# Reading an antibody interface with ScpB

The target is SMC-Scp complex subunit ScpB, from Actinomycetota.

Target sequence: MKTESAVLTFLLSIHPVQVTVAEVARELVGEDASFLERDATDRAAKSLSGFGLIHLHRNLLSPTRAALRAKELFDL

Starting antibody Fv, with heavy (H:) and light (L:) chains each numbered sequentially: VH: QVQLQESGGGLVQPRGSLKLSCAASGFTFSNYQMNWVRQAPGKGLEWVARISIEVNSYATYYADSVRDRFTISRDDSQSMLYLQMNNLKTEDTGIYYCVRSIPVIQLDYWGQGTTLTVSS VL: DIQLTQSPSSLAVSAGEKVTMNCKSSQNLLYESSGRNFLAWYRQKPGQSPKLLIYWASTRASGVPDRFTGSGSGTDFTLTISSVQAEDLAVYYCKQYYKGYTFGGGTKLEIK

Predicted complex (target, then binder):
């Protein structure tokens, strides 16, 4: 939940820039992120993708149109 | 809109202490890593410290020049960033900027700065 | 620590001229798992806070005019302004974020 929120917020904040899962992990948990921390980030990305909030393609992440619309509607 | 407003600068004697504050608004503060960057008069930029977010247990990072003397902290409930500065030296004199990190894009929003002068 | 050396320390050019400035890193800034260089460029106009221009060595930040171009890889990086404007009077800093954060010493650009 916390990791999912952090990943989604990150992707929304840099849209339309796309990043790899490795880059997300590095930025959220630091340059020396452990395998477990990277794995937790990967699981969060997959969960968000399953809920239709991000696209995950060739390890590149971006928010879906649904996520961008939700940000617009609820950040107001 | 994103706003970062520093305060707490002033004149301090060497070996003194001072705490800087930064009030943040216009974004969800708890989702962003925060930094202090300083600039000595007529000199370049020097990164000072960074504090991460809850998912990384609020990990802190410091430049070697300030390690063990400065402590960065945050209060997410009040959207505040702090820098406790102890055992101050004349070379710590400068403008201190509160700076937001966006991953990848990096230091994207900078405050106006608050001035610290360390002088006898 | 990763050290960044900028050159020249200052220069003066006429409006409309092309400007090139360099940043050299003591260590490789290429992040192999993504193929990106973790180097950014900032502009600080007189009396103002710095503003981000370039990240990933060559990607312009939002709202930055296309006359600003970042290039290079590994340890050698360049910022080019293709046709300098009066408002480009500033000090330009490179910053690495490969490990920790380190700024270069800056290049001061003056307009004749």
């Amino acid at each position: 939940m916390k990791t999912e929120s952090a990943v989604l917020t990150f992707l929304l904040s840099i849209h339309p820039v796309q990043v790899t899962v490795a880059e997300v992990a590095r930025e959220l948990v630091g340059e020396d992120a452990s395998f477990l921390e990277r794995d937790a980030t990967d699981r969060a990305a997959k969960s968000l993708s399953g809920f239709g909030l991000i696209h995950l393609h060739r390890n590149l992440l971006s928010p879906t149109r649904a996520a961008l619309r939700a940000k617009e509607l609820f950040d107001l | 809109q994103v706003q970062l407003q520093e305060s707490g600068g002033g004149l301090v004697q060497p070996r003194g202490s001072l705490k800087l504050s930064c009030a943040a608004s216009g974004f969800t503060f708890s989702n962003y890593q925060m930094n202090w960057v300083r600039q000595a008069p007529g000199k370049g930029l020097e990164w000072v410290a960074r504090i991460s977010i809850e998912v990384n247990s609020y990990a802190t990072y410091y430049a070697d020049s300030v390690r063990d003397r400065f402590t960065i902290s945050r209060d997410d409930s009040q959207s505040m960033l702090y820098l406790q500065m102890n055992n101050l030296k004349t070379e710590d004199t400068g403008i201190y900027y509160c700076v937001r990190s966006i991953p990848v894009i990096q230091l994207d929003y900078w405050g106006q700065g608050t001035t610290l002068t360390v002088s006898s | 620590d990763i050290q960044l050396t900028q050159s020249p320390s200052s220069l003066a050019v006429s409006a409309g001229e092309k400007v090139t400035m360099n940043c050299k890193s003591s260590q490789n800034l290429l992040y192999e798992s993504s193929g990106r260089n973790f180097l950014a460029w900032y502009r600080q106009k007189p009396g103002q806070s710095p503003k981000l221009l370039i990240y990933w060595a060559s990607t312009r930040a939002s709202g930055v005019p296309d006359r600003f171009t970042g290039s290079g890889s590994g340890t050698d990086f360049t910022l080019t302004i293709s046709s300098v404007q009066a408002e480009d009077l500033a000090v330009y800093y490179c910053k690495q974020y490969y490990k920790g954060y380190t700024f270069g010493g800056g290049t001061k650009l003056e307009i004749k």

Every structure and binding effect here is a computed best guess, not a measurement.

## The loops facing ScpB's helices

Is L:tyrosine 31 to leucine, together with L:tyrosine 55 to phenylalanine, a gain or a loss?

Prediction: seemingly a wash, so the starting design remains the running best. In CDR-L1, L:Tyr31 lies against target Glu23 and Arg26, while leucine only grazes Arg26. In the framework, L:Phe55 meets target Val17 more fully than tyrosine does. The two effects may cancel.

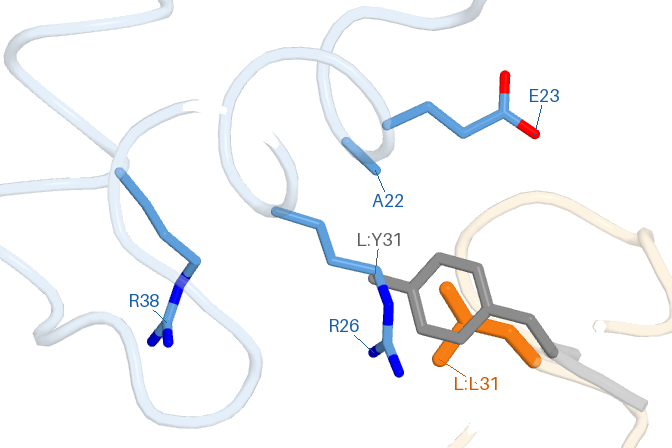
L:tyrosine 31 to leucine near target Glu23 and Arg26, with the old side chain gray, the new one orange and the target blue. In every panel, a dashed line is a polar contact in that particular model; the discussion ignores those that don't recur across predictions.

Keep, cut or indifferent: H:isoleucine 105 to lysine with L:glycine 100 to alanine?

Prediction: cut; binding worsens. In CDR-H3, lysine gives up isoleucine's hydrophobic contact with target Ile14 and merely brushes Ser13. In CDR-L3, alanine loses glycine's backbone hydrogen bond to target Glu31, and L:Tyr97 loses its own to Arg26. Either substitution could be responsible.

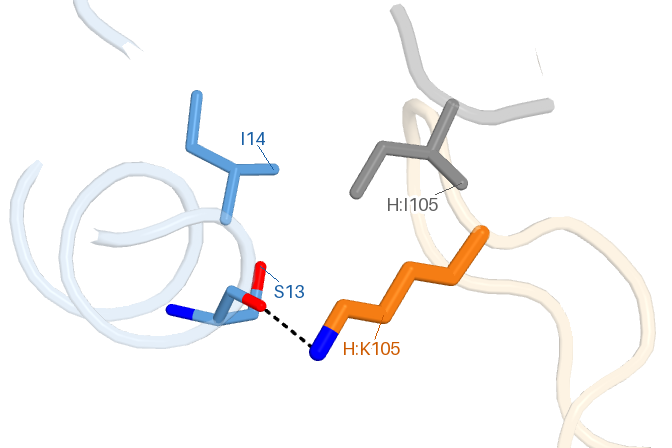
H:isoleucine 105 to lysine near target Ser13 and Ile14.

What's the likely effect of H:asparagine 56 to tryptophan?

Prediction: likely a large loss in binding. H:Asn56, in CDR-H2, nestles against target Val29 and hydrogen-bonds to its backbone. The mutant has no reliable docking position, perhaps because a bulky indole cannot fit where the small amide does.

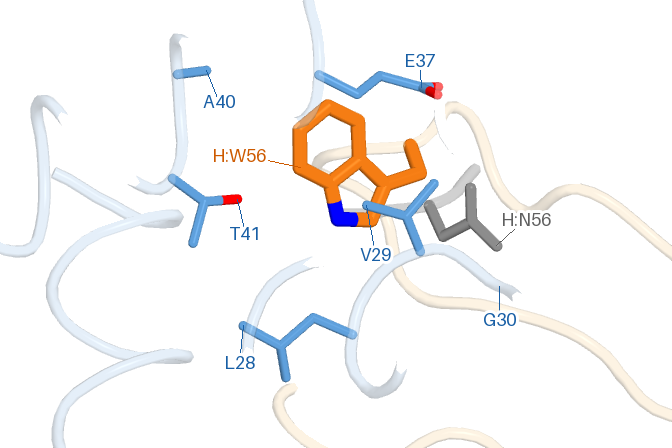
H:asparagine 56 to tryptophan near target Leu28, Val29 and Gly30.

## The light chain's CDR-L2 and CDR-L3

In which direction does L:threonine 59 to asparagine push binding?

Prediction: downward. Neither side chain makes lasting contact with ScpB from this CDR-L2 position, so the contacts leave the drop unexplained.

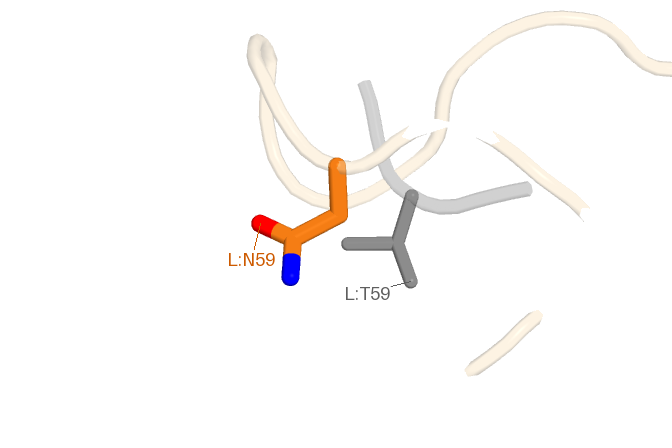
L:threonine 59 to asparagine, with no target residue close enough to draw.

Does the antibody bind better with L:tyrosine 101 to aspartate?

Prediction: yes, far better, and this mutant becomes the running best. Neither residue holds a contact from this CDR-L3 position. Elsewhere, H:Ile102 settles against target Phe10 and Ile14, and H:Asn56 against Leu28, while H:Val104 leaves Phe10 and H:Glu54 loses its salt bridge to Lys2. The effect looks indirect, but the same new contacts appear in the first mutant without benefit, so they cannot fully explain it.

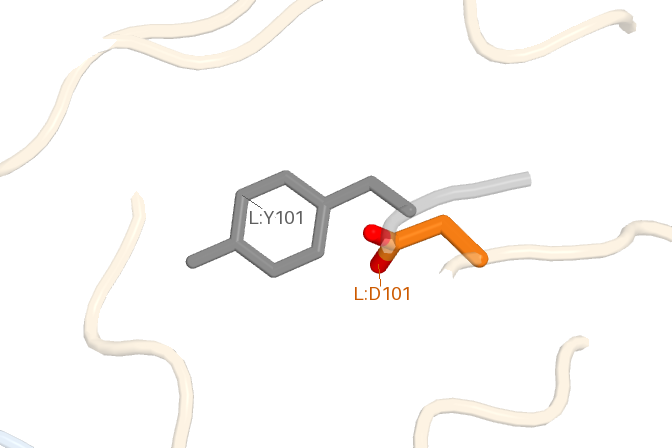
L:tyrosine 101 to aspartate, with no target residue close enough to draw.

## Polar and hydrophobic patches on both chains

Would you call L:arginine 36 to asparagine a gain or a loss?

Prediction: seemingly a large loss. From CDR-L1, L:Arg36 lies against target Glu23, forms a salt bridge with it and hydrogen-bonds to the Gln18 backbone. The mutant cannot be placed with confidence. Asparagine presumably lacks both the reach and the charge for this job.

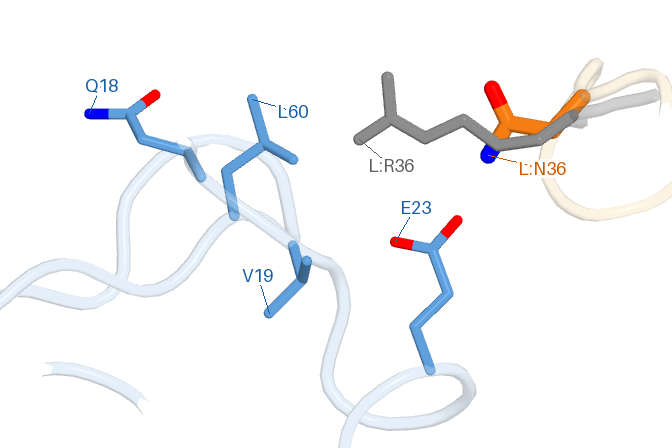
L:arginine 36 to asparagine, overlaid on the earlier pose near target Gln18 and Glu23.

What's the call on H:isoleucine 102 to tryptophan plus L:tyrosine 55 to glycine?

Prediction: cut; binding worsens sharply. In the running best, H:Ile102 fits against target Phe10 and Ile14, and L:Tyr55 skims Val17. No dependable complex emerges for the mutant. Tryptophan may crowd the hydrophobic patch, or glycine may leave a hole in the framework; the pair does not tell us which.

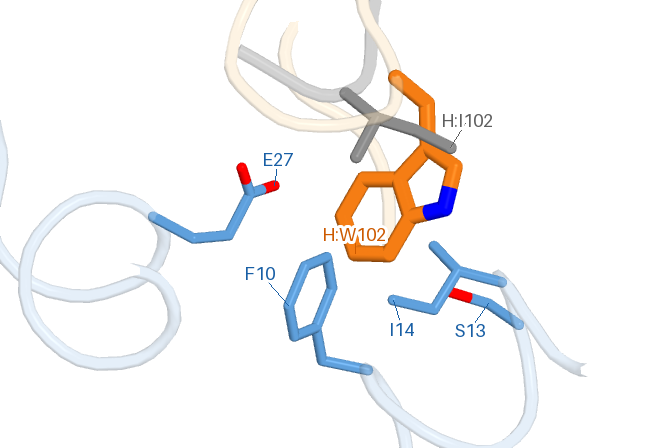
H:isoleucine 102 to tryptophan, overlaid on the earlier pose near target Phe10 and Ile14.

What is H:tyrosine 32 to leucine likely to do?

Prediction: likely a large loss in binding. The CDR-H1 ring rests on target Ser13, a contact the shorter leucine does not hold. Across the interface, L:Ser33 loses a hydrogen bond to target Arg38 and L:Ser34 leaves Thr20, suggesting that the ring helps seat the whole antibody.

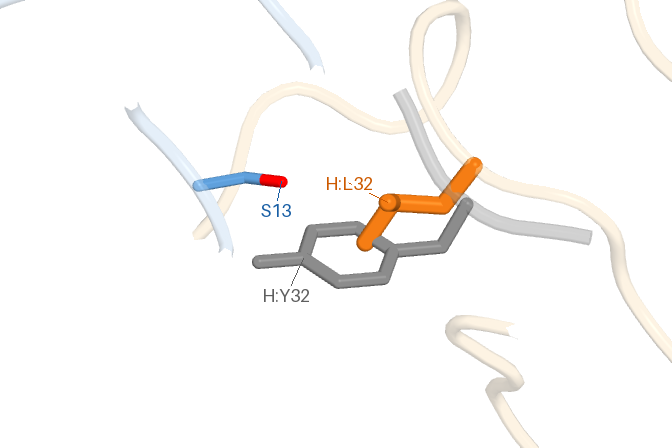
H:tyrosine 32 to leucine near target Ser13.

Which way does H:isoleucine 105 to aspartate move binding?

Prediction: steeply downward. Isoleucine now touches both Ile14 and Val17 of the target, whereas the mutant finds no convincing orientation. Shedding water from a carboxylate to press it against hydrocarbon is costly, which probably contributes.

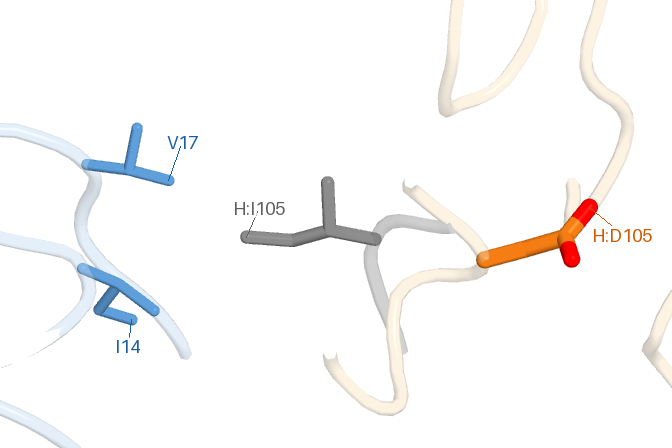
H:isoleucine 105 to aspartate, overlaid on the earlier pose near target Ile14 and Val17.

Is binding better with L:tyrosine 97 to glutamate?

Prediction: no, far worse. L:Tyr97 hydrogen-bonds through its backbone to target Arg26, but glutamate hardly reaches that residue despite its opposite charge. The antibody shifts: H:Asn31 gains hydrogen bonds to target Ser5 and Thr9, while H:Val55 leaves Ala6 and Leu28, and H:Asn56 also leaves Leu28. The ring may hold CDR-L3 in shape, so even a backbone contact can depend on a side chain.

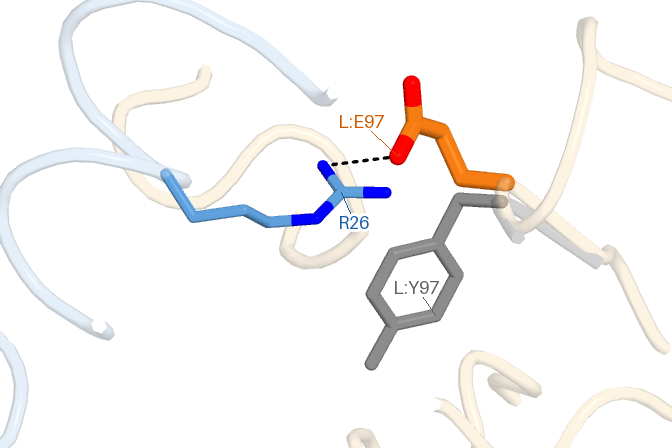
L:tyrosine 97 to glutamate near target Arg26, with the old binder overlaid on the new pose.

## CDR-H3 and its neighbors

Do H:glutamine 106 to glycine and L:tyrosine 98 to asparagine add up to a gain or a loss?

Prediction: seemingly a gain, and both carry forward in the running best. H:106 has no persistent target contact before or after, and L:Asn98 keeps tyrosine's backbone hydrogen bond to target Arg26. H:Glu54 regains its salt bridge to Lys2, while L:Ser34 leaves Thr20. The loops may settle more comfortably, but neither substitution can claim the credit alone.

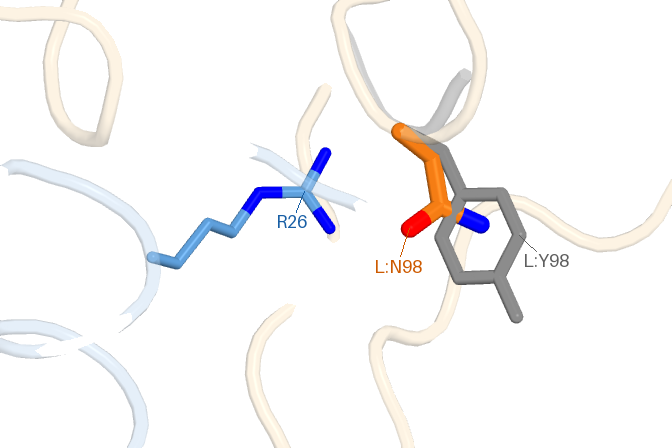
L:tyrosine 98 to asparagine near target Arg26.

Keep, cut or indifferent: H:isoleucine 105 to tryptophan?

Prediction: cut; binding worsens greatly. Tryptophan still contacts target Ile14, but neighboring H:Val104 trades Glu23 and Arg26 for Phe10, as though the larger ring displaces the loop. Taken with the lysine and aspartate mutants, this suggests that the position needs both hydrophobicity and modest size.

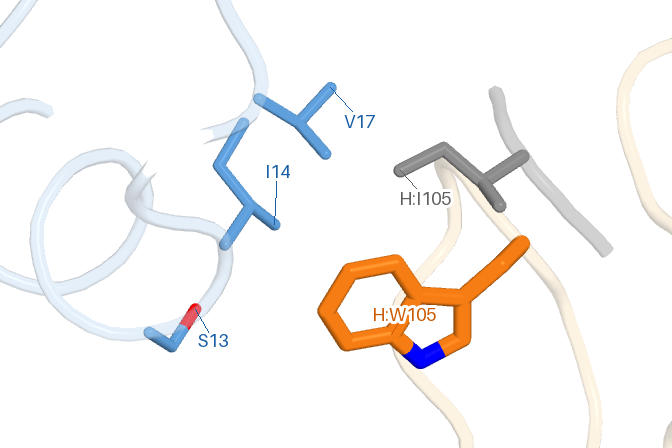
H:isoleucine 105 to tryptophan near target Ser13, Ile14 and Val17.

What's the likely effect of L:arginine 36 to isoleucine?

Prediction: likely a large loss in binding, with no trustworthy placement on ScpB. Isoleucine can reproduce neither arginine's salt bridge to target Glu23 nor its hydrogen bond to Gln18. Polar and nonpolar replacements both fare badly, pointing to a need for length and positive charge.

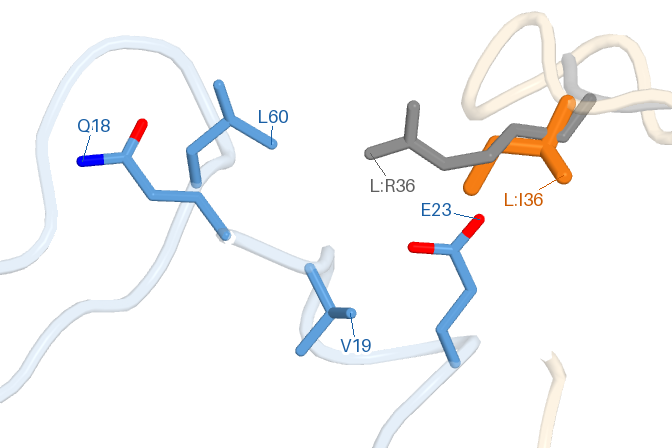
L:arginine 36 to isoleucine, overlaid on the earlier pose near target Gln18 and Glu23.

Where do H:glutamate 54 to leucine and H:valine 104 to threonine send binding?

Prediction: downward. Leucine removes the CDR-H2 salt bridge to target Lys2. Threonine keeps valine's backbone hydrogen bond to target Glu27 and adds hydrogen bonds to Glu27 and the Glu23 backbone, but no longer lies snugly against Arg26 and Glu27. The extra bonds apparently fail to repay the combined losses, and either substitution could dominate.

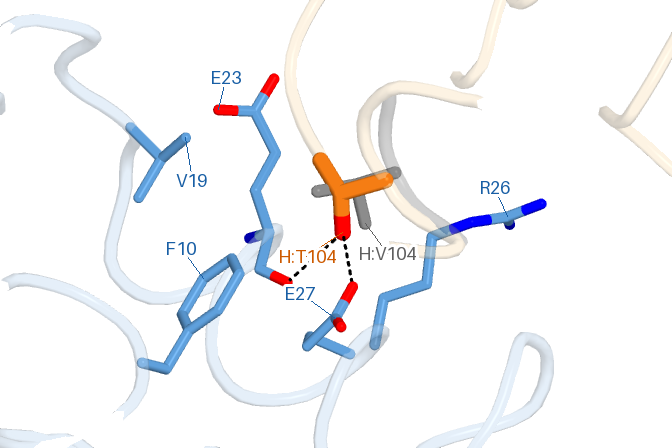
H:valine 104 to threonine near target Glu23, Arg26 and Glu27.

## Around the target's Arg26

Does the antibody bind better with L:tyrosine 31 to aspartate?

Prediction: no, far worse. In the running best, tyrosine leans on target Arg26 and hydrogen-bonds to Arg38. Aspartate replaces these with a salt bridge to Arg26, and L:Ser34 loses its hydrogen bond to Glu23. Since leucine is tolerated in the earlier double mutant, lost nonpolar surface or a charge too near Glu23 may be the trouble.

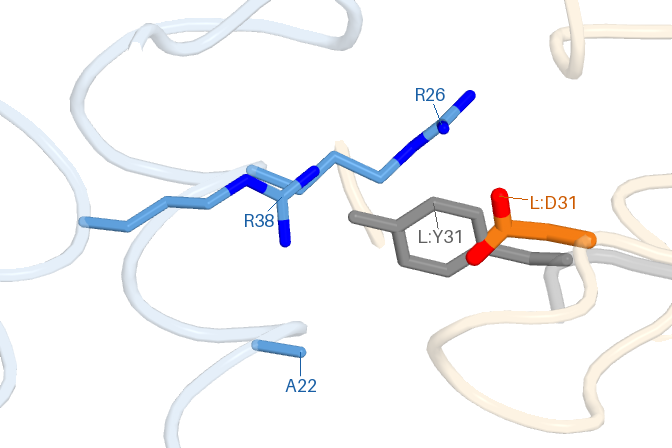
L:tyrosine 31 to aspartate near target Arg26 and Arg38.

Is L:phenylalanine 38 to leucine a gain or a loss?

Prediction: seemingly a large loss. This CDR-L1 ring sits against target Arg26, which leucine scarcely meets. An aromatic face suits arginine's flat, charged tip, and a branched aliphatic group is probably a poor stand-in.

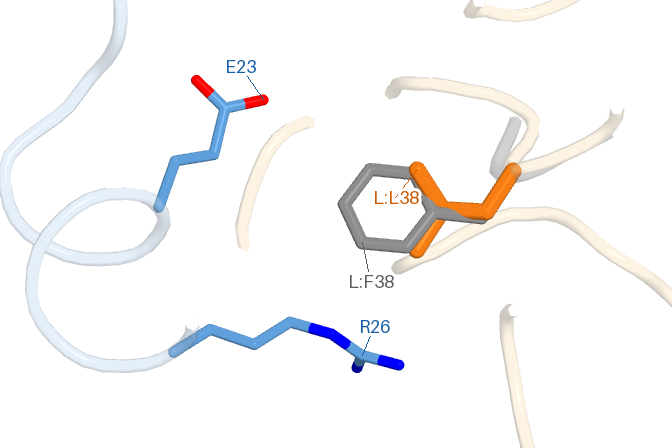
L:phenylalanine 38 to leucine near target Glu23 and Arg26.

What's the call on H:proline 103 to tyrosine?

Prediction: keep; binding improves, and this becomes the running best. Proline only rests on target Glu27. Tyrosine lies against Arg26 and hydrogen-bonds to Glu31 and, through its backbone, to Glu27. Its ring, its hydroxyl and the backbone NH that proline lacks plausibly all help. H:Gln33 also gains a hydrogen bond to Glu27 and H:Ile105 returns to Val17, though the H:Glu54 salt bridge to Lys2 goes.

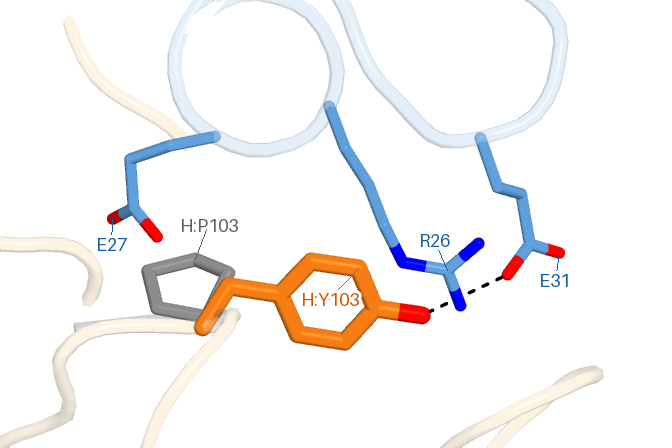
H:proline 103 to tyrosine near target Arg26, Glu27 and Glu31.

## The whole interface

The best design overall carries L:Asp101, H:Gly106, L:Asn98 and H:Tyr103. It has a confidently modelled interface and is predicted to bind far better than the start.

Final sequence: VH: QVQLQESGGGLVQPRGSLKLSCAASGFTFSNYQMNWVRQAPGKGLEWVARISIEVNSYATYYADSVRDRFTISRDDSQSMLYLQMNNLKTEDTGIYYCVRSIYVIGLDYWGQGTTLTVSS VL: DIQLTQSPSSLAVSAGEKVTMNCKSSQNLLYESSGRNFLAWYRQKPGQSPKLLIYWASTRASGVPDRFTGSGSGTDFTLTISSVQAEDLAVYYCKQYNKGDTFGGGTKLEIK

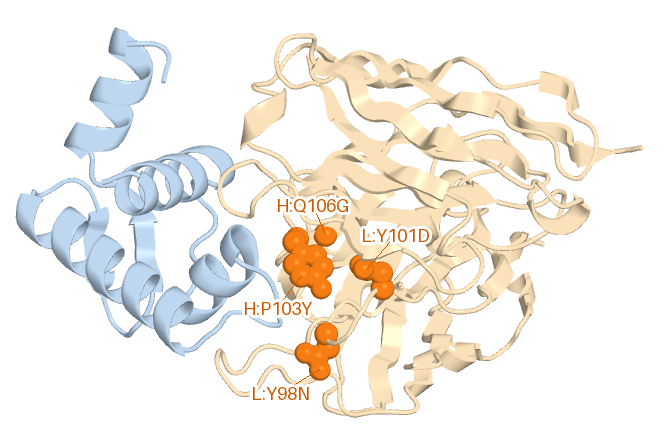
The final complex, with ScpB pale blue, the antibody pale orange and side chains that differ from the start as orange spheres.

The predictions favor surrounding the target's Arg26 with aromatic rings at L:31, L:38 and H:103, plus backbone hydrogen bonds from L:97 and L:98. Tyrosine suits L:97, while asparagine serves at L:98. Target Glu23 calls for the long, positive L:Arg36, supported by L:Ser34, and target Glu27 accepts hydrogen bonds from H:Gln33 and the backbones of H:103 and H:104.

The target's hydrophobic patch of Phe10, Ile14 and Val17 favors medium aliphatic side chains at H:102 and H:105. The predictions also favor keeping H:Asn56 small, retaining H:Tyr32 even though it has no steady contact in the final model, and placing aspartate at L:101, away from the target.

They argue against charge or extra bulk at H:105, tryptophan at H:56, short neutral residues at L:36, and trading the tyrosines at L:31 or L:97 for acids simply because the target offers an arginine nearby.